# Mutations in a minibinder against a VOC domain protein

A phenylalanine projecting from a loop was the landmark of the binding site on the target, a VOC domain-containing protein from the TACK group. Around it lay further loops and strands bearing hydrophobic and basic side chains. The starting design was a 65-residue minibinder of three helices.

Target sequence: MRRSKRLTKKNRYRRAYTRDTLISPIIVFVSNFEKCLRFYRMVFNLPVLHKRSDWAELDATGFVLSIHGGYRGTPRRQKPLALHFLTKDIEKSILMIRKYGGTVGRLRNVDFRPDEFVTAREARFRDPDGNEYELRQVVSIG

Starting design: KLDYFDLQLKFLKENPKLAQDFMKEFYEEFEKIKGPGGREKNYEIQQEFQKELEKEFFKYLRKNR

All structures and outcomes described here were computed, not measured, and real binding may differ. Each mutant was made from the current lead, the best design up to that point, and compared with it.

## F5->S

Binder F5, in the first helix, lay against target L86, T87 and K88. With F5->S adopted, the binder was predicted to hold the target more loosely, and the mutation was discarded. The mutant could not be placed reliably, probably because a small polar serine left the surface beneath the ring uncovered.

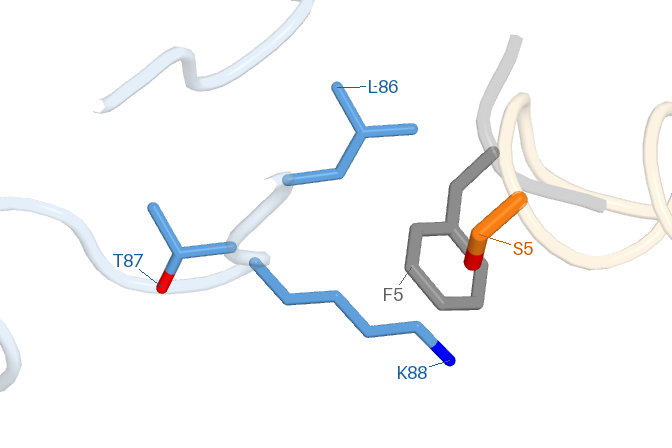
F5->S beside target L86, T87 and K88, with the old side chain in gray, the new one in orange and target residues in blue. The close-ups each come from a single predicted structure, whose polar contacts are dashed; the text counts only contacts that most of the models share.

## E54->W

Binder E54, in the third helix, formed a salt bridge with target R136. The predicted interface for E54->W was far poorer than that of the current lead, which was retained. No dependable pose emerged. Tryptophan removed the charge pairing and added bulk, and either could have been responsible.

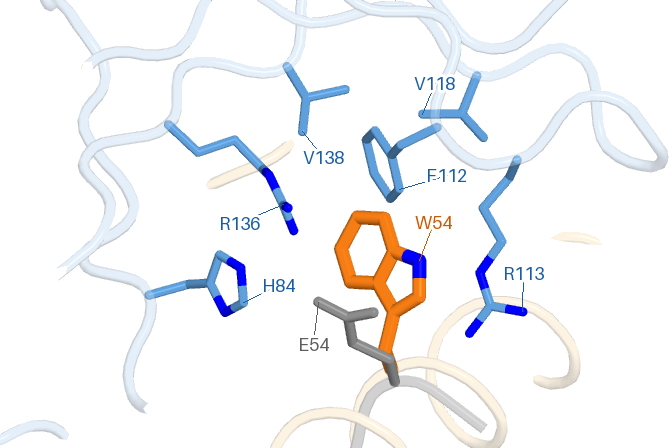
E54->W with target H84, F112, R113 and R136.

## G35->F and L53->F

Binder G35, in a loop, had no consistent partner, while L53 in the third helix touched target F63, the landmark phenylalanine. By the model's reckoning, the double mutant was a stronger binder, and it became the current lead. Binder F35 reached target F29 and Y71, and F53 still met F63. Both rings plausibly buried more hydrophobic surface, although this comparison could not separate them.

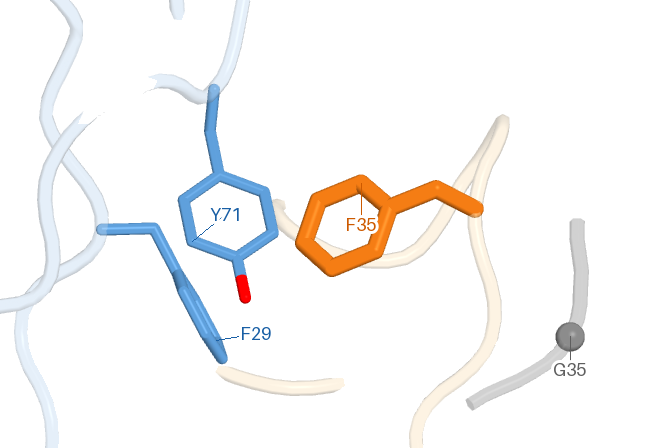
G35->F with target F29 and Y71, the old binder laid onto the new pose.

## Y27->K and N42->Y

Binder Y27, in the second helix, rested on target I23 and S24. N42, in the third, hydrogen-bonded to the backbone of target I27 and touched F29. When Y27->K and N42->Y were tried, modelled binding dropped, and neither was kept. Binder K27 retained only I23, while Y42 spread over target P25, I27 and F29. Binder R39, Y43 and Q46 each lost a polar contact, so the larger tyrosine may have disturbed its neighbors.

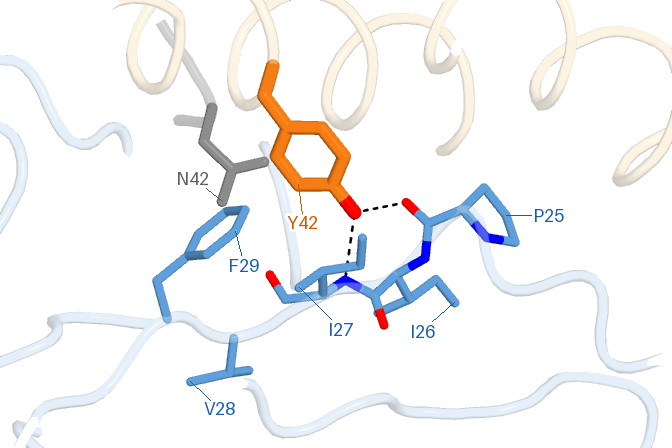
N42->Y with target P25, I27 and F29.

## Y4->F and L9->F

In the binder's first helix, Y4 nestled among target L86, F112, V118, V138 and I141, and L9 touched T61. With Y4->F and L9->F, the complex was expected to be much less stable, so both were dropped. Its arrangement was too uncertain to show whether the missing hydroxyl or the added bulk mattered more.

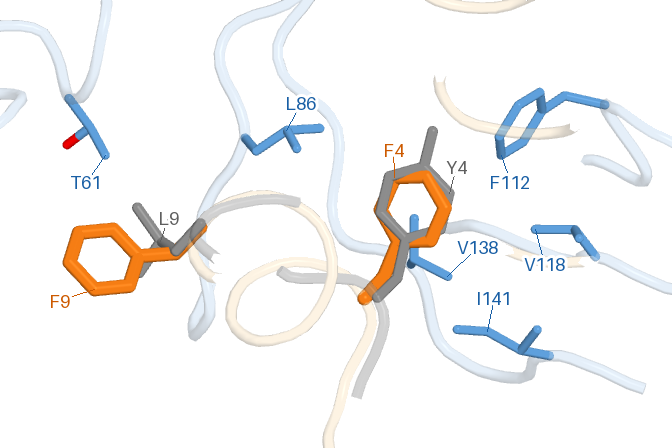
Y4->F and L9->F with target T61, L86, F112, V118, V138 and I141.

## E54->K and R65->Q

Binder E54 now touched target F112 and paired with R113 and R136. The binder's terminal R65 formed a salt bridge with target E116 and hydrogen bonds to the backbones of E116 and I141. Carrying E54->K and R65->Q, the binder was predicted to bind far worse, and the current lead stood. No trustworthy pose was found. Lysine facing arginines would be repelled, and glutamine could not replace a salt bridge, so both mutations were suspect.

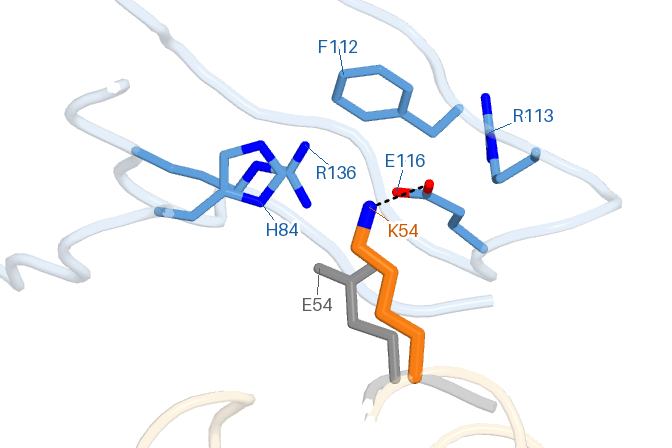
E54->K with target F112, R113 and R136.

## F53->L

Binder F53 lay against target F63, and F53->L restored the original residue while leaving F35 in place. Once this reversal was made, the modelled binder held the target much more loosely, so F53 stayed. Leucine still reached F63, but binder R62 and R65 lost packing against target E116 and I141, respectively. The ring at position 53 therefore seemed central to the earlier gain, perhaps by seating the third helix better.

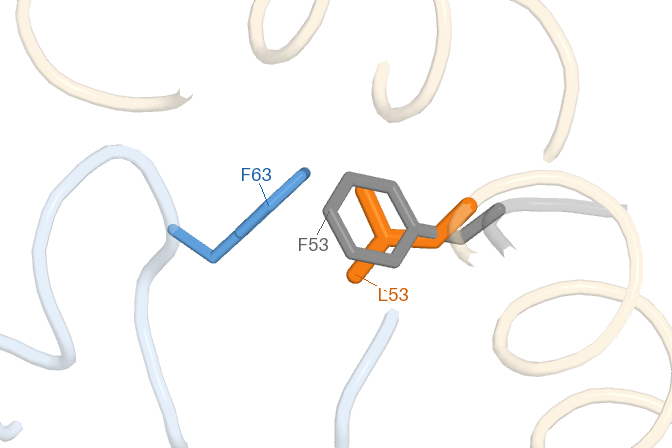
F53->L beside target F63.

## Q47->V

Binder Q47, in the third helix, hydrogen-bonded to the backbone of target P80 and touched A82. The computed interface for Q47->V was better than that of the current lead, which it replaced. Valine settled on target L83 and the pose shifted, bringing binder F5 onto target D20 and T21. A compact hydrophobic group apparently suited this spot better than a long polar one.

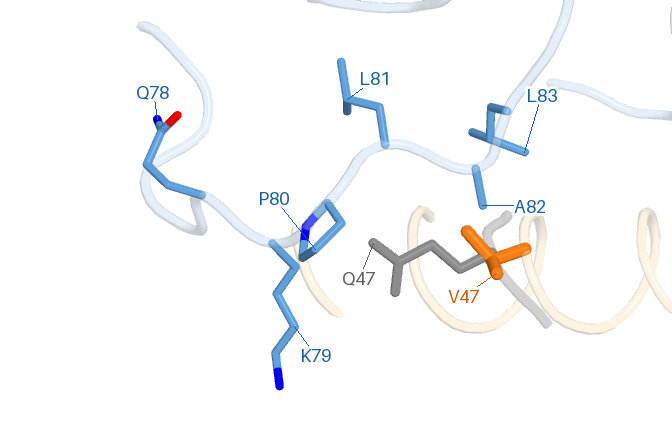
Q47->V with target P80, A82 and L83.

## Q50->N

Binder Q50, one turn further along, hydrogen-bonded to target S24 and to both the side chain and backbone of H84, and also touched L83. The model judged Q50->N a far weaker binder, and it was set aside. Asparagine kept only a hydrogen bond to H84, and binder F5 lost target D20, T21 and L22. Being one carbon shorter, the amide probably could not span glutamine's partners.

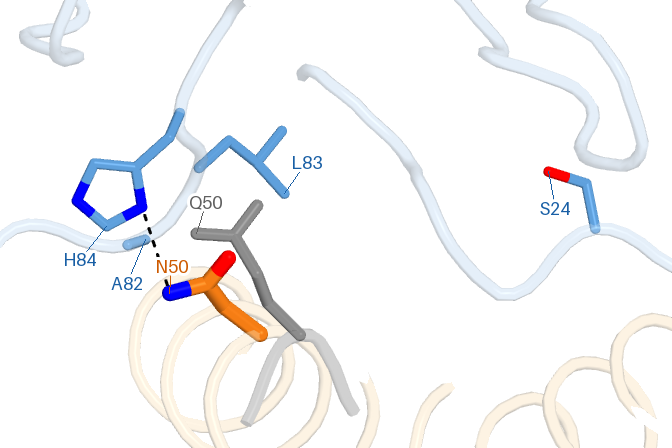
Q50->N with target S24, L83 and H84.

## A19->G

Binder A19, in the second helix, sat against target G62 and F63. Predicted binding fell when A19->G was tried, so alanine remained. Glycine made a backbone hydrogen bond with G62, but the pose moved and binder F5 left target D20 and T21. The methyl group probably supplied a close fit, and glycine also tends to loosen helices.

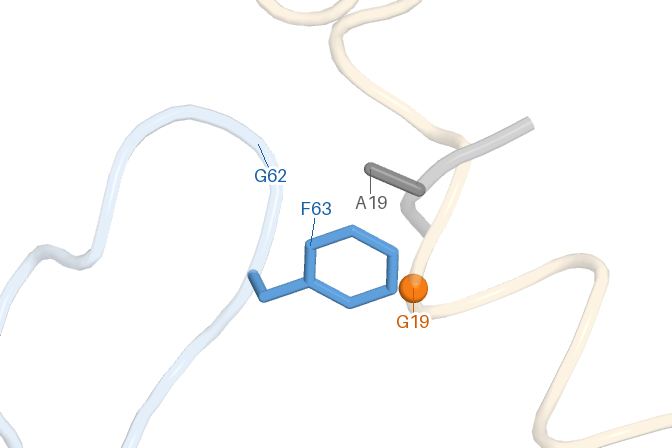
A19->G with target G62 and F63, the old binder laid onto the new pose.

## L9->I and F53->A

Binder L9 now touched target R19 and L22, while F53 still met F63. Given L9->I and F53->A, the complex was expected to be far less stable, and the pair was rejected. The model found no convincing placement. Removing the ring was the likelier cause, since even leucine had served poorly at position 53, but isoleucine was not tested alone.

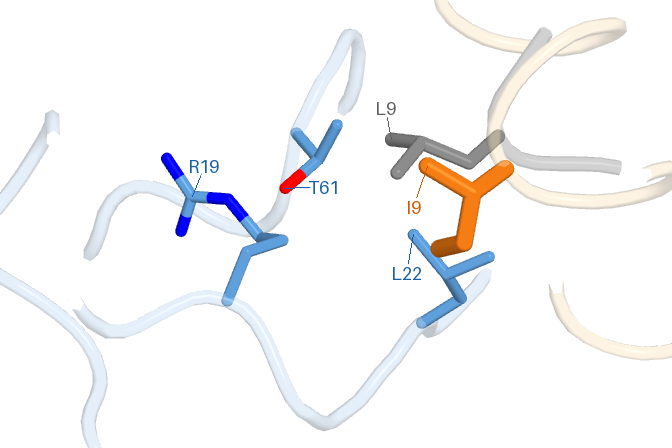
L9->I with target R19, L22 and T61, the mutant laid onto the earlier design's pose.

## F30->A

Binder F30, in the second helix, covered target I27, F29 and H68. Carrying F30->A, the binder was predicted to bind worse than the current lead, which was kept. Alanine reached only I27, and binder F22 lost target F63. The fit of the phenyl ring across this largely hydrophobic patch appeared to matter.

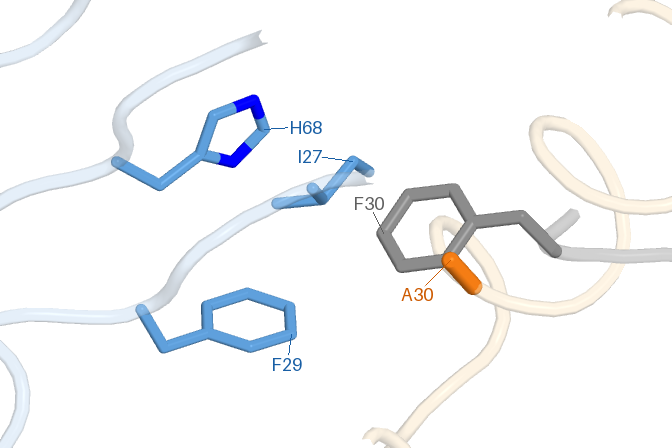
F30->A with target I27, F29 and H68.

## F30->Y and N42->R

Binder F30, on the same patch, was next mutated together with N42, which bonded to the backbone of target I27 and touched F29. With F30->Y and N42->R adopted, modelled binding became much looser, and neither was carried forward. In a shifted pose, binder Y30 touched only target I27, and R42 kept F29 but lost the hydrogen bond. The added hydroxyl, the long charged side chain or both may have spoiled the fit.

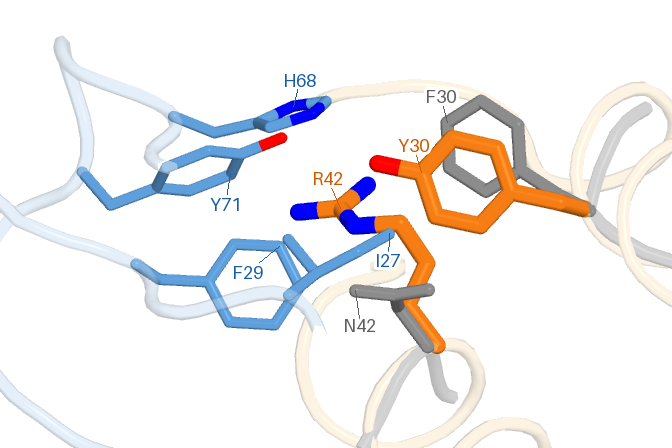
F30->Y and N42->R with target I27, F29 and H68, the old binder laid onto the new pose.

## F5->M and F58->Q

Binder F5 by now spanned target D20 to L22 and L86 to K88. F58, in the third helix, lay on target F112, R113, E116 and V118. The interface with F5->M and F58->Q was predicted to be poorer, leaving the current lead unchanged. The binder shifted, with M5 keeping only target L86 and K88, and Q58 merely grazing D115 and F117. Neither flexible side chain seemed to replace a broad ring, though their separate costs were unknown.

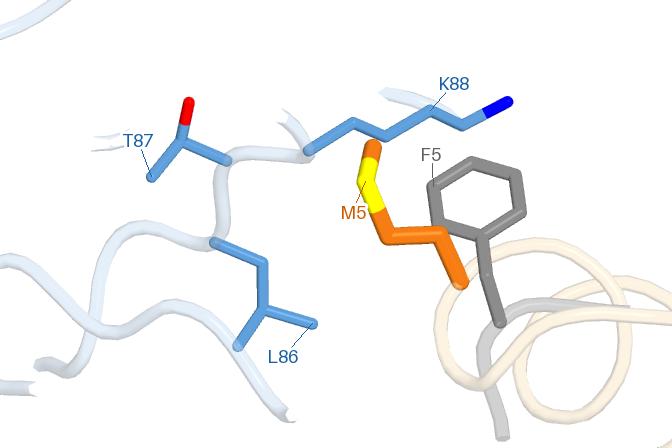
F5->M with target L86, T87 and K88, the old binder laid onto the new pose.

## F22->D and Q50->H

Binder F22, in the second helix, touched target F63, and Q50 bridged target S24 and H84. By the model's estimate, the mutant with F22->D and Q50->H was a much weaker binder, and it went no further. Its position was unresolved. Aspartate would suit a hydrophobic neighbor poorly, and histidine might not reproduce glutamine's hydrogen bonds.

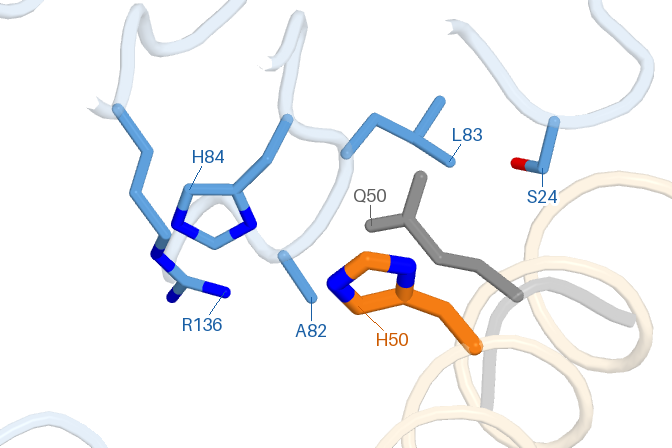
Q50->H with target S24, L83 and H84, the mutant laid onto the earlier design's pose.

## L12->I and E31->D

Binder L12, in the first helix, touched target F63, whereas E31 in the second had no lasting partner. When L12->I and E31->D were tried, computed binding rose, and this mutant became the current lead. Binder I12 only brushed target L22 and T61 to F63, and D31 made no regular contact. The contacts did not explain the gain.

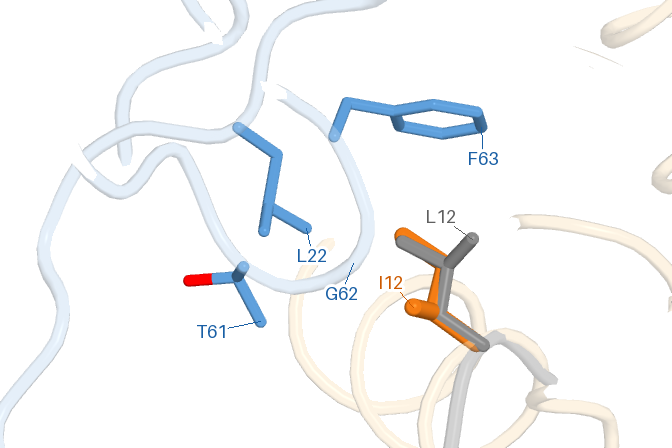
L12->I with target L22, T61, G62 and F63.

## Y4->L and R65->I

Binder Y4 still occupied the hydrophobic cluster around target F112 and V138, and R65 held target E116 and I141. With Y4->L and R65->I, a far less stable complex was predicted, and both were discarded. The pose moved, binder L4 kept only target V138, and I65 had no stable partner. Lost aromatic packing and lost polar bonds were both plausible causes.

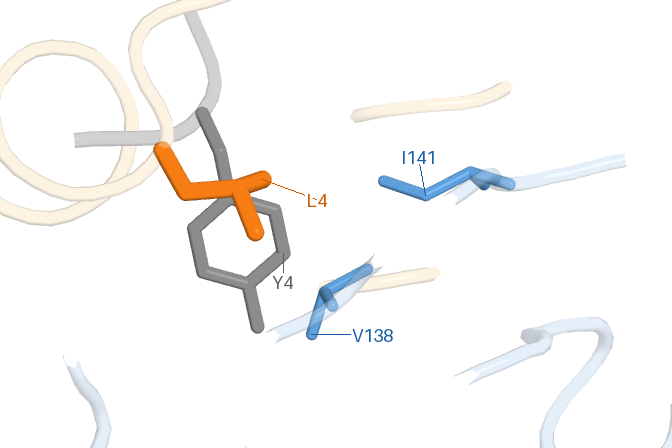
Y4->L with target V138 and I141, the old binder laid onto the new pose.

## Y43->L and Y60->W

In the binder's third helix, Y43 lay on target R77, A82 and L83, while Y60 had no persistent contact. Carrying Y43->L and Y60->W, the binder was expected to bind far worse, so the current lead was retained. Binder L43 moved to target L81, L83 and Y133, and W60 remained unengaged. The pose shifted and binder Y4 and F5 lost contacts, suggesting a disturbance that reached the first helix.

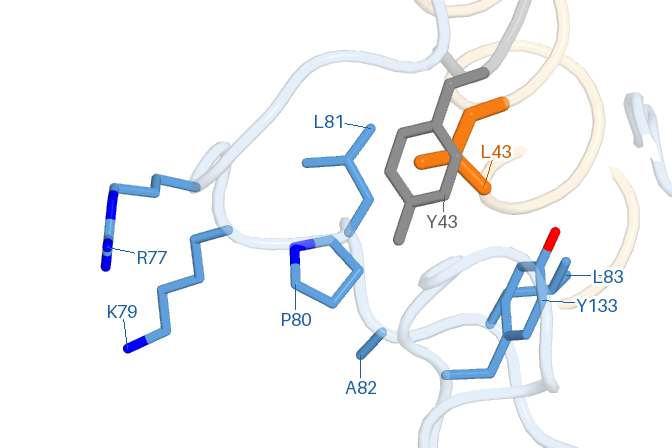
Y43->L with target R77, L81, A82, L83 and Y133, among its neighbors.

## The final design

The best design overall carried L12->I, E31->D, G35->F, Q47->V and L53->F. It was predicted to bind far better than the starting design, with a confidently modelled interface.

Final sequence: KLDYFDLQLKFIKENPKLAQDFMKEFYEEFDKIKFPGGREKNYEIQVEFQKEFEKEFFKYLRKNR

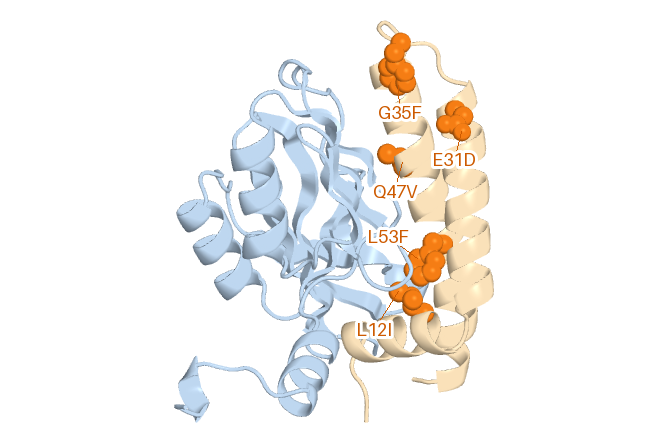
The final complex, with the target in pale blue, the binder in pale orange and side chains that differ from the start as orange spheres.

## What the target wanted from a binder

The predictions favored aromatic side chains on the target's hydrophobic patches. The clearest cases were binder F53 against target F63, F5 against the stretch from L86 to K88, and F30 across I27 and F29. Binder Y4, F35, Y43 and F58 also lay at the interface, but were mutated only in pairs. Smaller hydrophobic residues suited two places: alanine at binder position 19, against target G62 and F63, and valine at 47, against target L83.

The favored polar residues matched their partners in length and charge. Binder Q50 reached target S24 and H84, E54 paired with target R136, and R65 held target E116, although the evidence for R65 also came only from double mutants.

The predictions argued against shrinking the rings at binder positions 5, 30 and 53, shortening Q50, placing glycine at 19, or giving up the acid at 54. Larger residues at 42 also appeared only in mutants with weaker predicted binding, though never on their own.